# Antibody side chains against a helical face of FAM13B

This helical surface of human FAM13B posed a problem of mixed chemistry. Acidic and basic side chains lay close together, beside a phenylalanine, leucines and several glutamines, so a binder had to cover nonpolar surface without leaving polar groups short of partners.

Target sequence: IPLDELQQGGHPDNEVPFIVRHVVDYIEEHGGLEQQGLFQVNGNAETVEWLRQRYDSGEEVDLVKEADVPSAISLLRFFLQELPEPVIPGSLHIHLMQLSQDYNNEDEFGRKLRFLLQQLPPVNYSLLKFLCRFLANVASHHEEIWSANSLAAVFGPDVFHIYTDVEDMKEQEIVSRIMAGLLENYYEFF

Starting antibody Fv: VH: QVQLVESGGGVVQPGRSLRLSCTASGFTFSSYGMHWVRQAPAKGLEWVATIWYDGYNKDYADSVKGRFTFSRDNSQDTLYLQLNSLRPEDTAVYYCARDQYPDESTAYAFDIWGQGTMVTVSS VL: AIRMTQSPSSFSASTGDRVTITCRASQDIRSTVAWYQQKSGKAPKFLIYAASTLQSGVPSRFSGSGSGTDFTLTINSLQSEDFATYYCQQYWEWPVTFGQGTRVEIT

All structures and binding effects here were computed rather than measured, and they may be mistaken. Antibody residues carry H: for the heavy chain or L: for the light chain and are numbered sequentially along each, while target residues have no prefix. Each mutant was built on and compared with the reference, the best design up to that point.

## Mutant 1

Threonine went in place of H:Glu104, which formed a salt bridge with Lys112, and phenylalanine in place of L:Trp94, which lay against Phe115 and Gln118 and hydrogen-bonded to Gln118 through its backbone. Predicted binding was greatly reduced, and the antibody could not be placed reliably. Losing the charge pair may have contributed, but the two effects could not be separated.

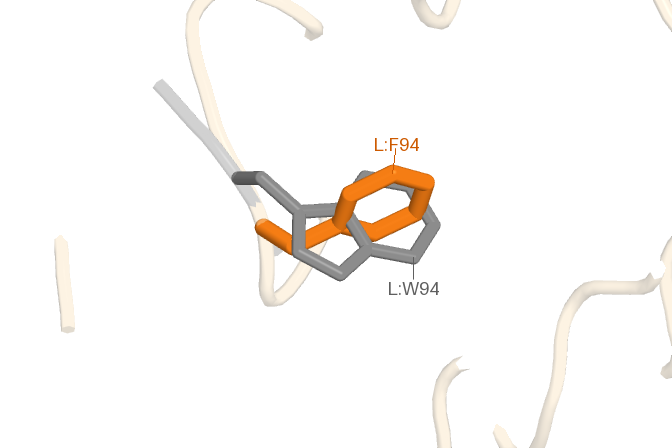
Phenylalanine in place of L:Trp94, with the old side chain gray, the new one orange and target residues, in close-ups that include them, blue. In every panel, a dashed line is a polar contact in that particular model; the text counts only contacts that most of the models share.

## Mutant 2

This mutant had serine in place of H:Asp59, which grazed Phe115 and Gln119, and asparagine in place of H:Ser105, a hydrogen-bond partner of His95. Predicted binding was essentially unchanged. The serine bonded to Gln119 and the asparagine to His95 and Gln98, but H:Trp52 left Phe115 and H:Asp103 lost its backbone bond to Gln98. Gains and losses probably cancelled.

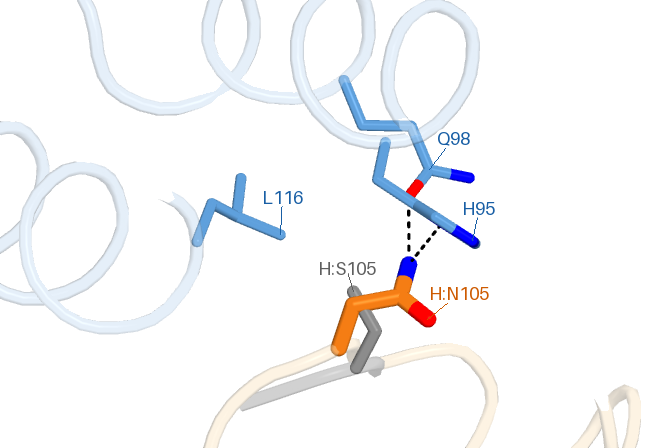
Asparagine in place of H:Ser105, with target residues His95, Gln98 and Leu116.

## Mutant 3

Phenylalanine in place of L:Trp94, the neighbor of Phe115 and Gln118, was tested alone. The mutant was expected to be a much weaker binder, and the starting design remained the reference. No dependable binding geometry emerged, so this mutation was enough to produce a loss like that of mutant 1. Phenylalanine lacks tryptophan's polar NH, but the known bond to Gln118 used the backbone, leaving the cause unclear.

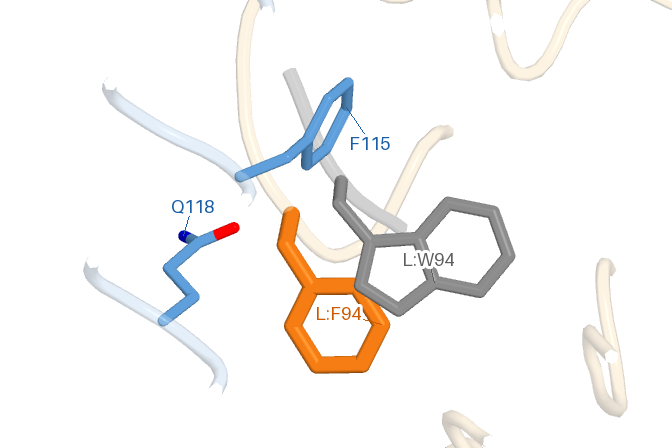
Phenylalanine in place of L:Trp94, with target residues Phe115 and Gln118.

## Mutant 4

Tyrosine was introduced both in place of L:Thr32, which only brushed Arg111, and in place of L:Trp94, beside Phe115 and Gln118. The modelled interface improved, and this mutant became the reference.

L:Tyr32 rested against Glu108 and Arg111 and hydrogen-bonded to both the side chain and backbone of Glu108, while L:Tyr94 preserved the tryptophan's contacts. H:Trp52 also shifted from Phe115 to His95 and Gln119. Position 32 seemed the likelier source of the gain, since tyrosine can cover the stems of charged side chains while offering a hydroxyl, but neither mutation was isolated.

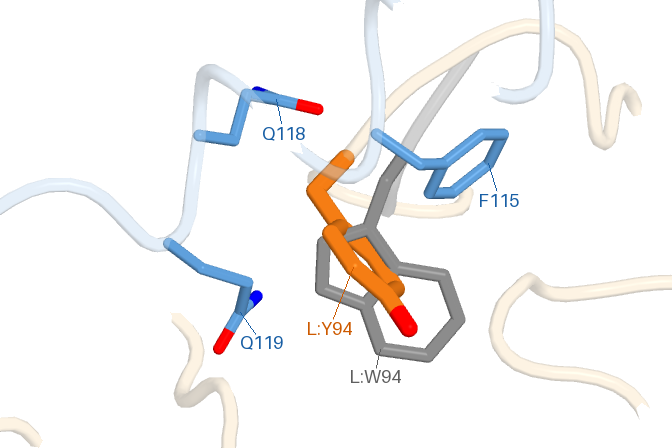
Tyrosine in place of L:Trp94, with target residues Phe115, Gln118 and Gln119.

## Mutant 5

Serine stood in place of H:Asp59, now bonded to Gln119, and lysine in place of H:Ala107, which touched Phe115 and held Arg111 through a backbone hydrogen bond. Predicted binding stayed about level, and neither mutation was kept. The serine scarcely reached Gln119. The lysine retained the backbone bond but gave up Phe115 and brought a positive charge near Arg111. New contacts from H:Trp52 to Leu92 and from H:Asn57 to Ser91 and Gln119 may have compensated.

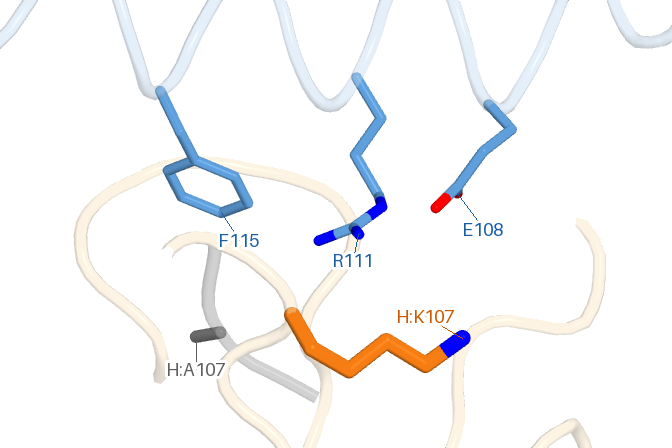
Lysine in place of H:Ala107, with target residues Glu108, Arg111 and Phe115.

## Mutant 6

The mutations were glutamine in place of H:Tyr108 and aspartate in place of L:Tyr32. Both rings had covered Glu108 and Arg111 and bonded to Glu108, with H:Tyr108 bonding to Arg111 too. The modelled interface deteriorated sharply, leaving no trustworthy arrangement of the complex. Removing both rings probably stripped away important packing, and the aspartate may also have repelled Glu108.

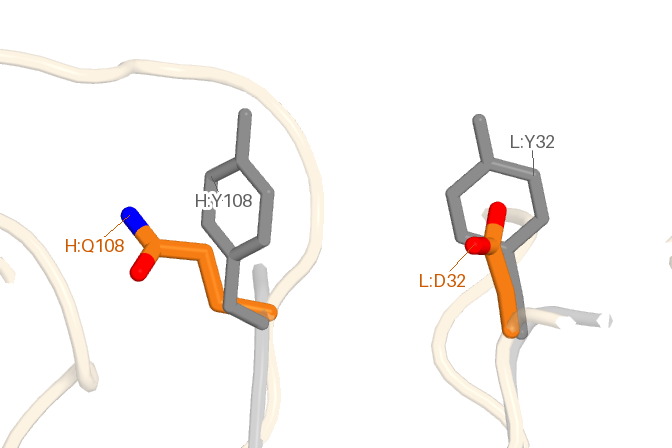
Glutamine in place of H:Tyr108 and aspartate in place of L:Tyr32.

## Mutant 7

Isoleucine went in place of H:Ala107 and asparagine in place of L:Tyr94. Both old residues touched Phe115, and their backbones bonded to Arg111 and Gln118, respectively. This mutant was expected to bind about as well as the reference, which was retained. Both backbone bonds and the contacts with Phe115 survived, although position 94 no longer packed against Gln118. An aromatic ring there was apparently dispensable in this setting.

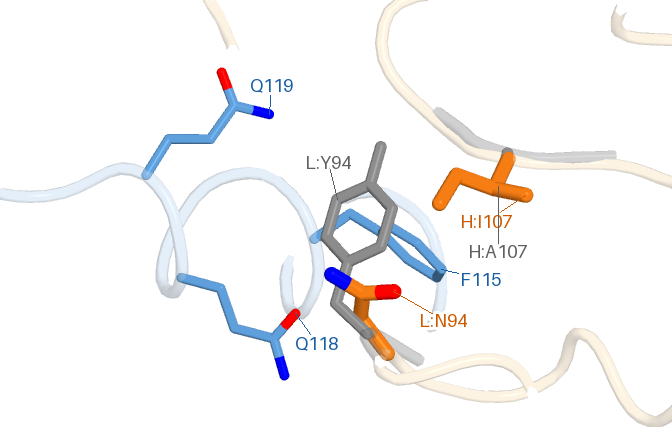
Asparagine in place of L:Tyr94 and isoleucine in place of H:Ala107, with target residues Phe115, Gln118 and Gln119.

## Mutant 8

Proline in place of H:Ala107, the partner of Arg111 and Phe115, was combined with leucine in place of L:Val96, which had no consistent target contact. Predicted binding was greatly improved, and both mutations were carried forward.

The longer leucine reached Phe115, while proline kept the alanine's packing and backbone bond. Nearby, L:Tyr32 gained contact with Asp107 and L:Glu93 with Arg114. Fuller burial of Phe115 and a stiffer heavy-chain loop were both plausible causes, though their shares were unknown.

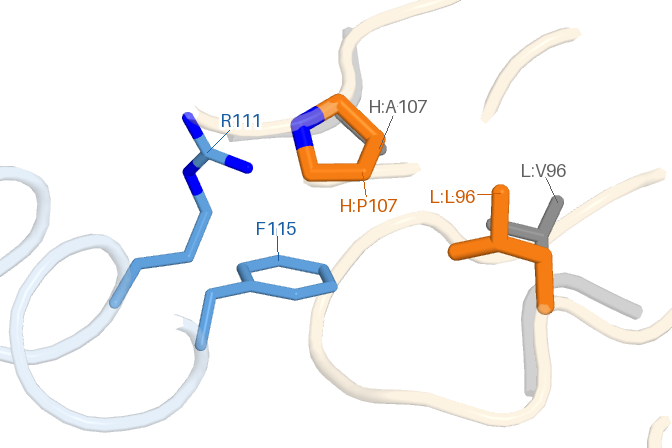
Proline in place of H:Ala107 and leucine in place of L:Val96, with target residues Arg111 and Phe115.

## Mutant 9

The sole mutation was phenylalanine in place of L:Glu93, which lay along Arg114 and formed a salt bridge with it. The modelled interface neither improved nor deteriorated appreciably. The ring still touched Arg114, and H:Tyr53 picked up His95 and Gln98. The salt bridge seemed to be worth little, as is common where water competes for the charges.

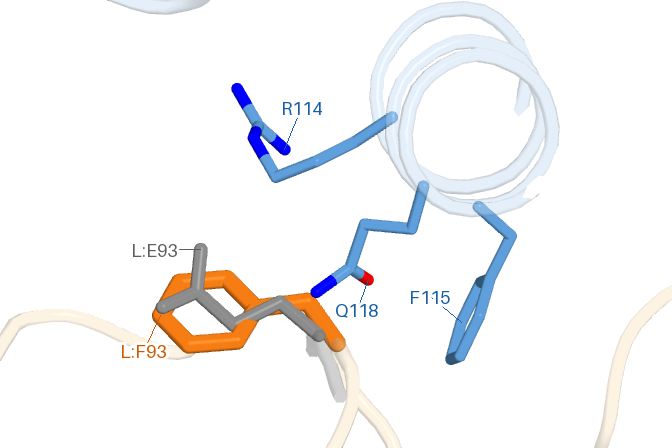
Phenylalanine in place of L:Glu93, with target residues Arg114, Phe115 and Gln118.

## Mutant 10

Glutamine was put in place of H:Asp59, which bonded to Gln119, and serine in place of L:Glu93, the charge partner of Arg114. Predicted binding was effectively unchanged. The glutamine bonded to the backbone of Gln118 instead, perhaps an even trade, and the small serine still contacted Arg114.

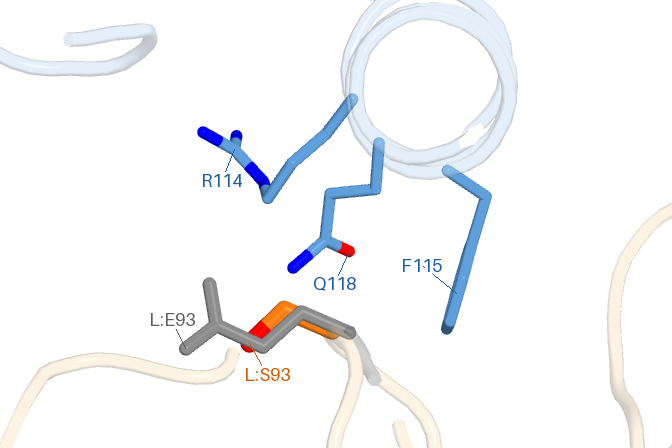
Serine in place of L:Glu93, with target residues Arg114, Phe115 and Gln118.

## Mutant 11

This mutant carried serine in place of H:Asn57, which hydrogen-bonded to His95, and valine in place of L:Glu93, paired with Arg114. It was expected to be neither a stronger nor a weaker binder, so mutant 8 remained the reference. The serine made only glancing contact with His95 and Gln119, while valine leaned on Arg114. Neither original polar interaction appeared essential.

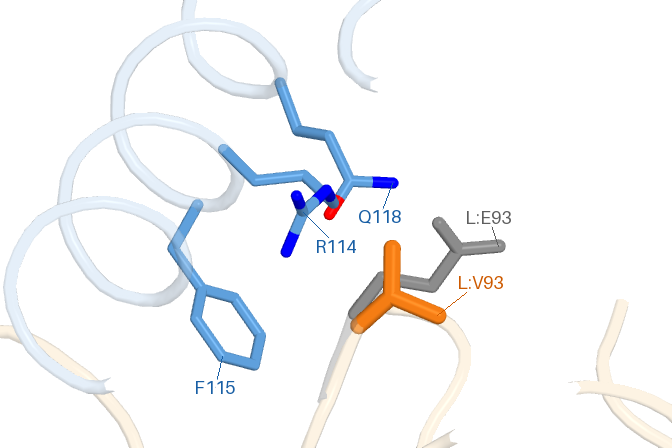
Valine in place of L:Glu93, with target residues Arg114, Phe115 and Gln118.

## Mutant 12

Asparagine went in place of H:Asp59, the partner of Gln119, and alanine in place of H:Thr106, which bonded to Arg111 and sat against Lys112 and Phe115. The result was expected to be a stronger binder and became the reference.

Asparagine kept the bond to Gln119, and alanine kept the packing but lost the bond to Arg111. Elsewhere, H:Tyr53 and H:Asp54 settled against His95, and H:Tyr53 bonded to Gln98. A smaller side chain or one less charge may have eased the fit. However, the same added contacts appeared in mutant 9 without benefit, so they did not explain the gain by themselves.

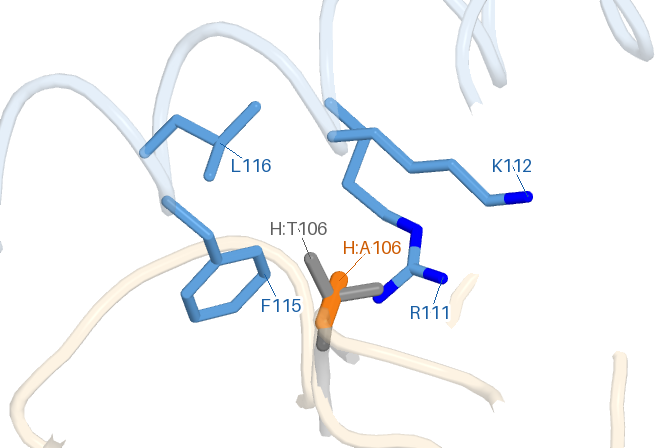
Alanine in place of H:Thr106, with target residues Arg111, Lys112, Phe115 and Leu116.

## Mutant 13

Glutamine in place of H:Pro107, which engaged Arg111 and Phe115, accompanied asparagine in place of L:Tyr32, which covered Glu108 and Arg111. Predicted binding was reduced by a wide margin. Glutamine added a hydrogen bond to Arg111 but lost Phe115, and asparagine touched Arg111 but lost Glu108. The extra bond probably could not repay the loss of the tyrosine's interactions and the proline's packing.

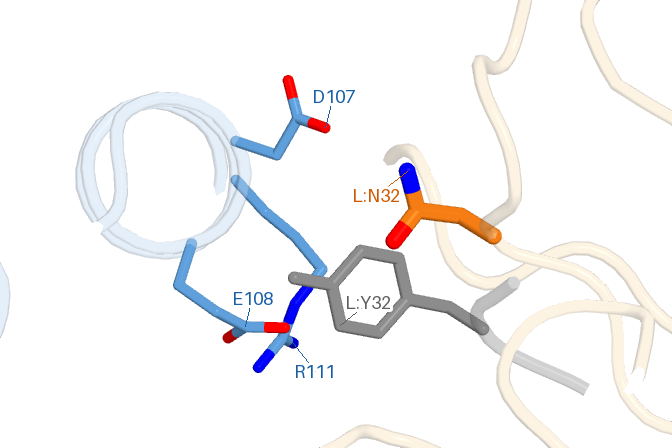
Asparagine in place of L:Tyr32, with target residues Asp107, Glu108 and Arg111.

## Mutant 14

Leucine was set in place of H:Asp54, which touched and hydrogen-bonded to His95, and glutamine in place of H:Glu104, the salt-bridge partner of Lys112. The modelled interface deteriorated. Leucine found no lasting contact, glutamine only skimmed Gln98 and Lys112, and H:Tyr53 lost its hold on His95 and Gln98. Either acid, or both, may have helped anchor the heavy chain.

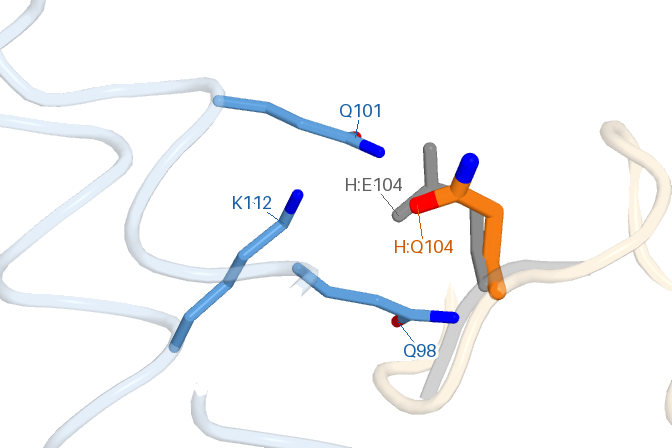
Glutamine in place of H:Glu104, with target residues Gln98, Gln101 and Lys112.

## What this target wants from a binder

Mutant 12 was the best design overall, with predicted binding greatly improved over the start. It carried the new residues H:Asn59, H:Ala106, H:Pro107, L:Tyr32, L:Tyr94 and L:Leu96.

Final sequence: VH: QVQLVESGGGVVQPGRSLRLSCTASGFTFSSYGMHWVRQAPAKGLEWVATIWYDGYNKNYADSVKGRFTFSRDNSQDTLYLQLNSLRPEDTAVYYCARDQYPDESAPYAFDIWGQGTMVTVSS VL: AIRMTQSPSSFSASTGDRVTITCRASQDIRSYVAWYQQKSGKAPKFLIYAASTLQSGVPSRFSGSGSGTDFTLTINSLQSEDFATYYCQQYWEYPLTFGQGTRVEIT

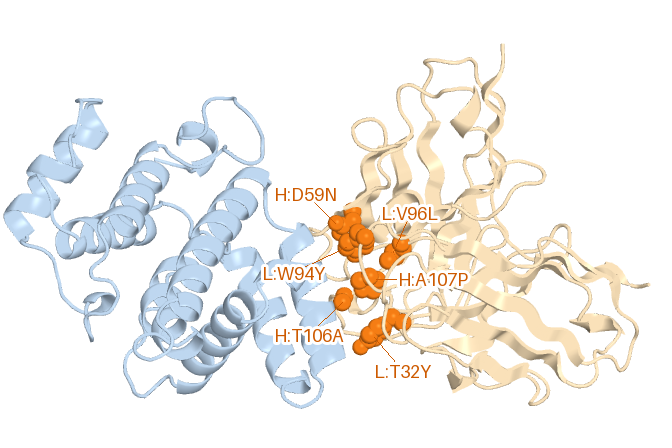
The whole final complex, with the target pale blue, the binder pale orange and side chains that differ from the start as orange spheres.

The predictions favored tyrosines at H:108 and L:32, combining ring packing with hydrogen bonds around Glu108 and Arg111. Around Phe115 they favored nonpolar side chains, namely alanine at H:106, proline at H:107 and leucine at L:96, alongside tyrosine at L:94. The preferred polar partners were asparagine at H:59 for Gln119, aspartate at H:54 for His95 and glutamate at H:104 for Lys112. Most of these preferences rested on paired mutations.

L:93 accepted charged, polar and nonpolar side chains, and extra hydrogen bonds did not reliably improve predicted binding. The models argued against trading the two tyrosines at Glu108 for smaller polar residues, removing the acids at H:54 and H:104 together, and putting phenylalanine at L:94, although that was tested only in the starting background.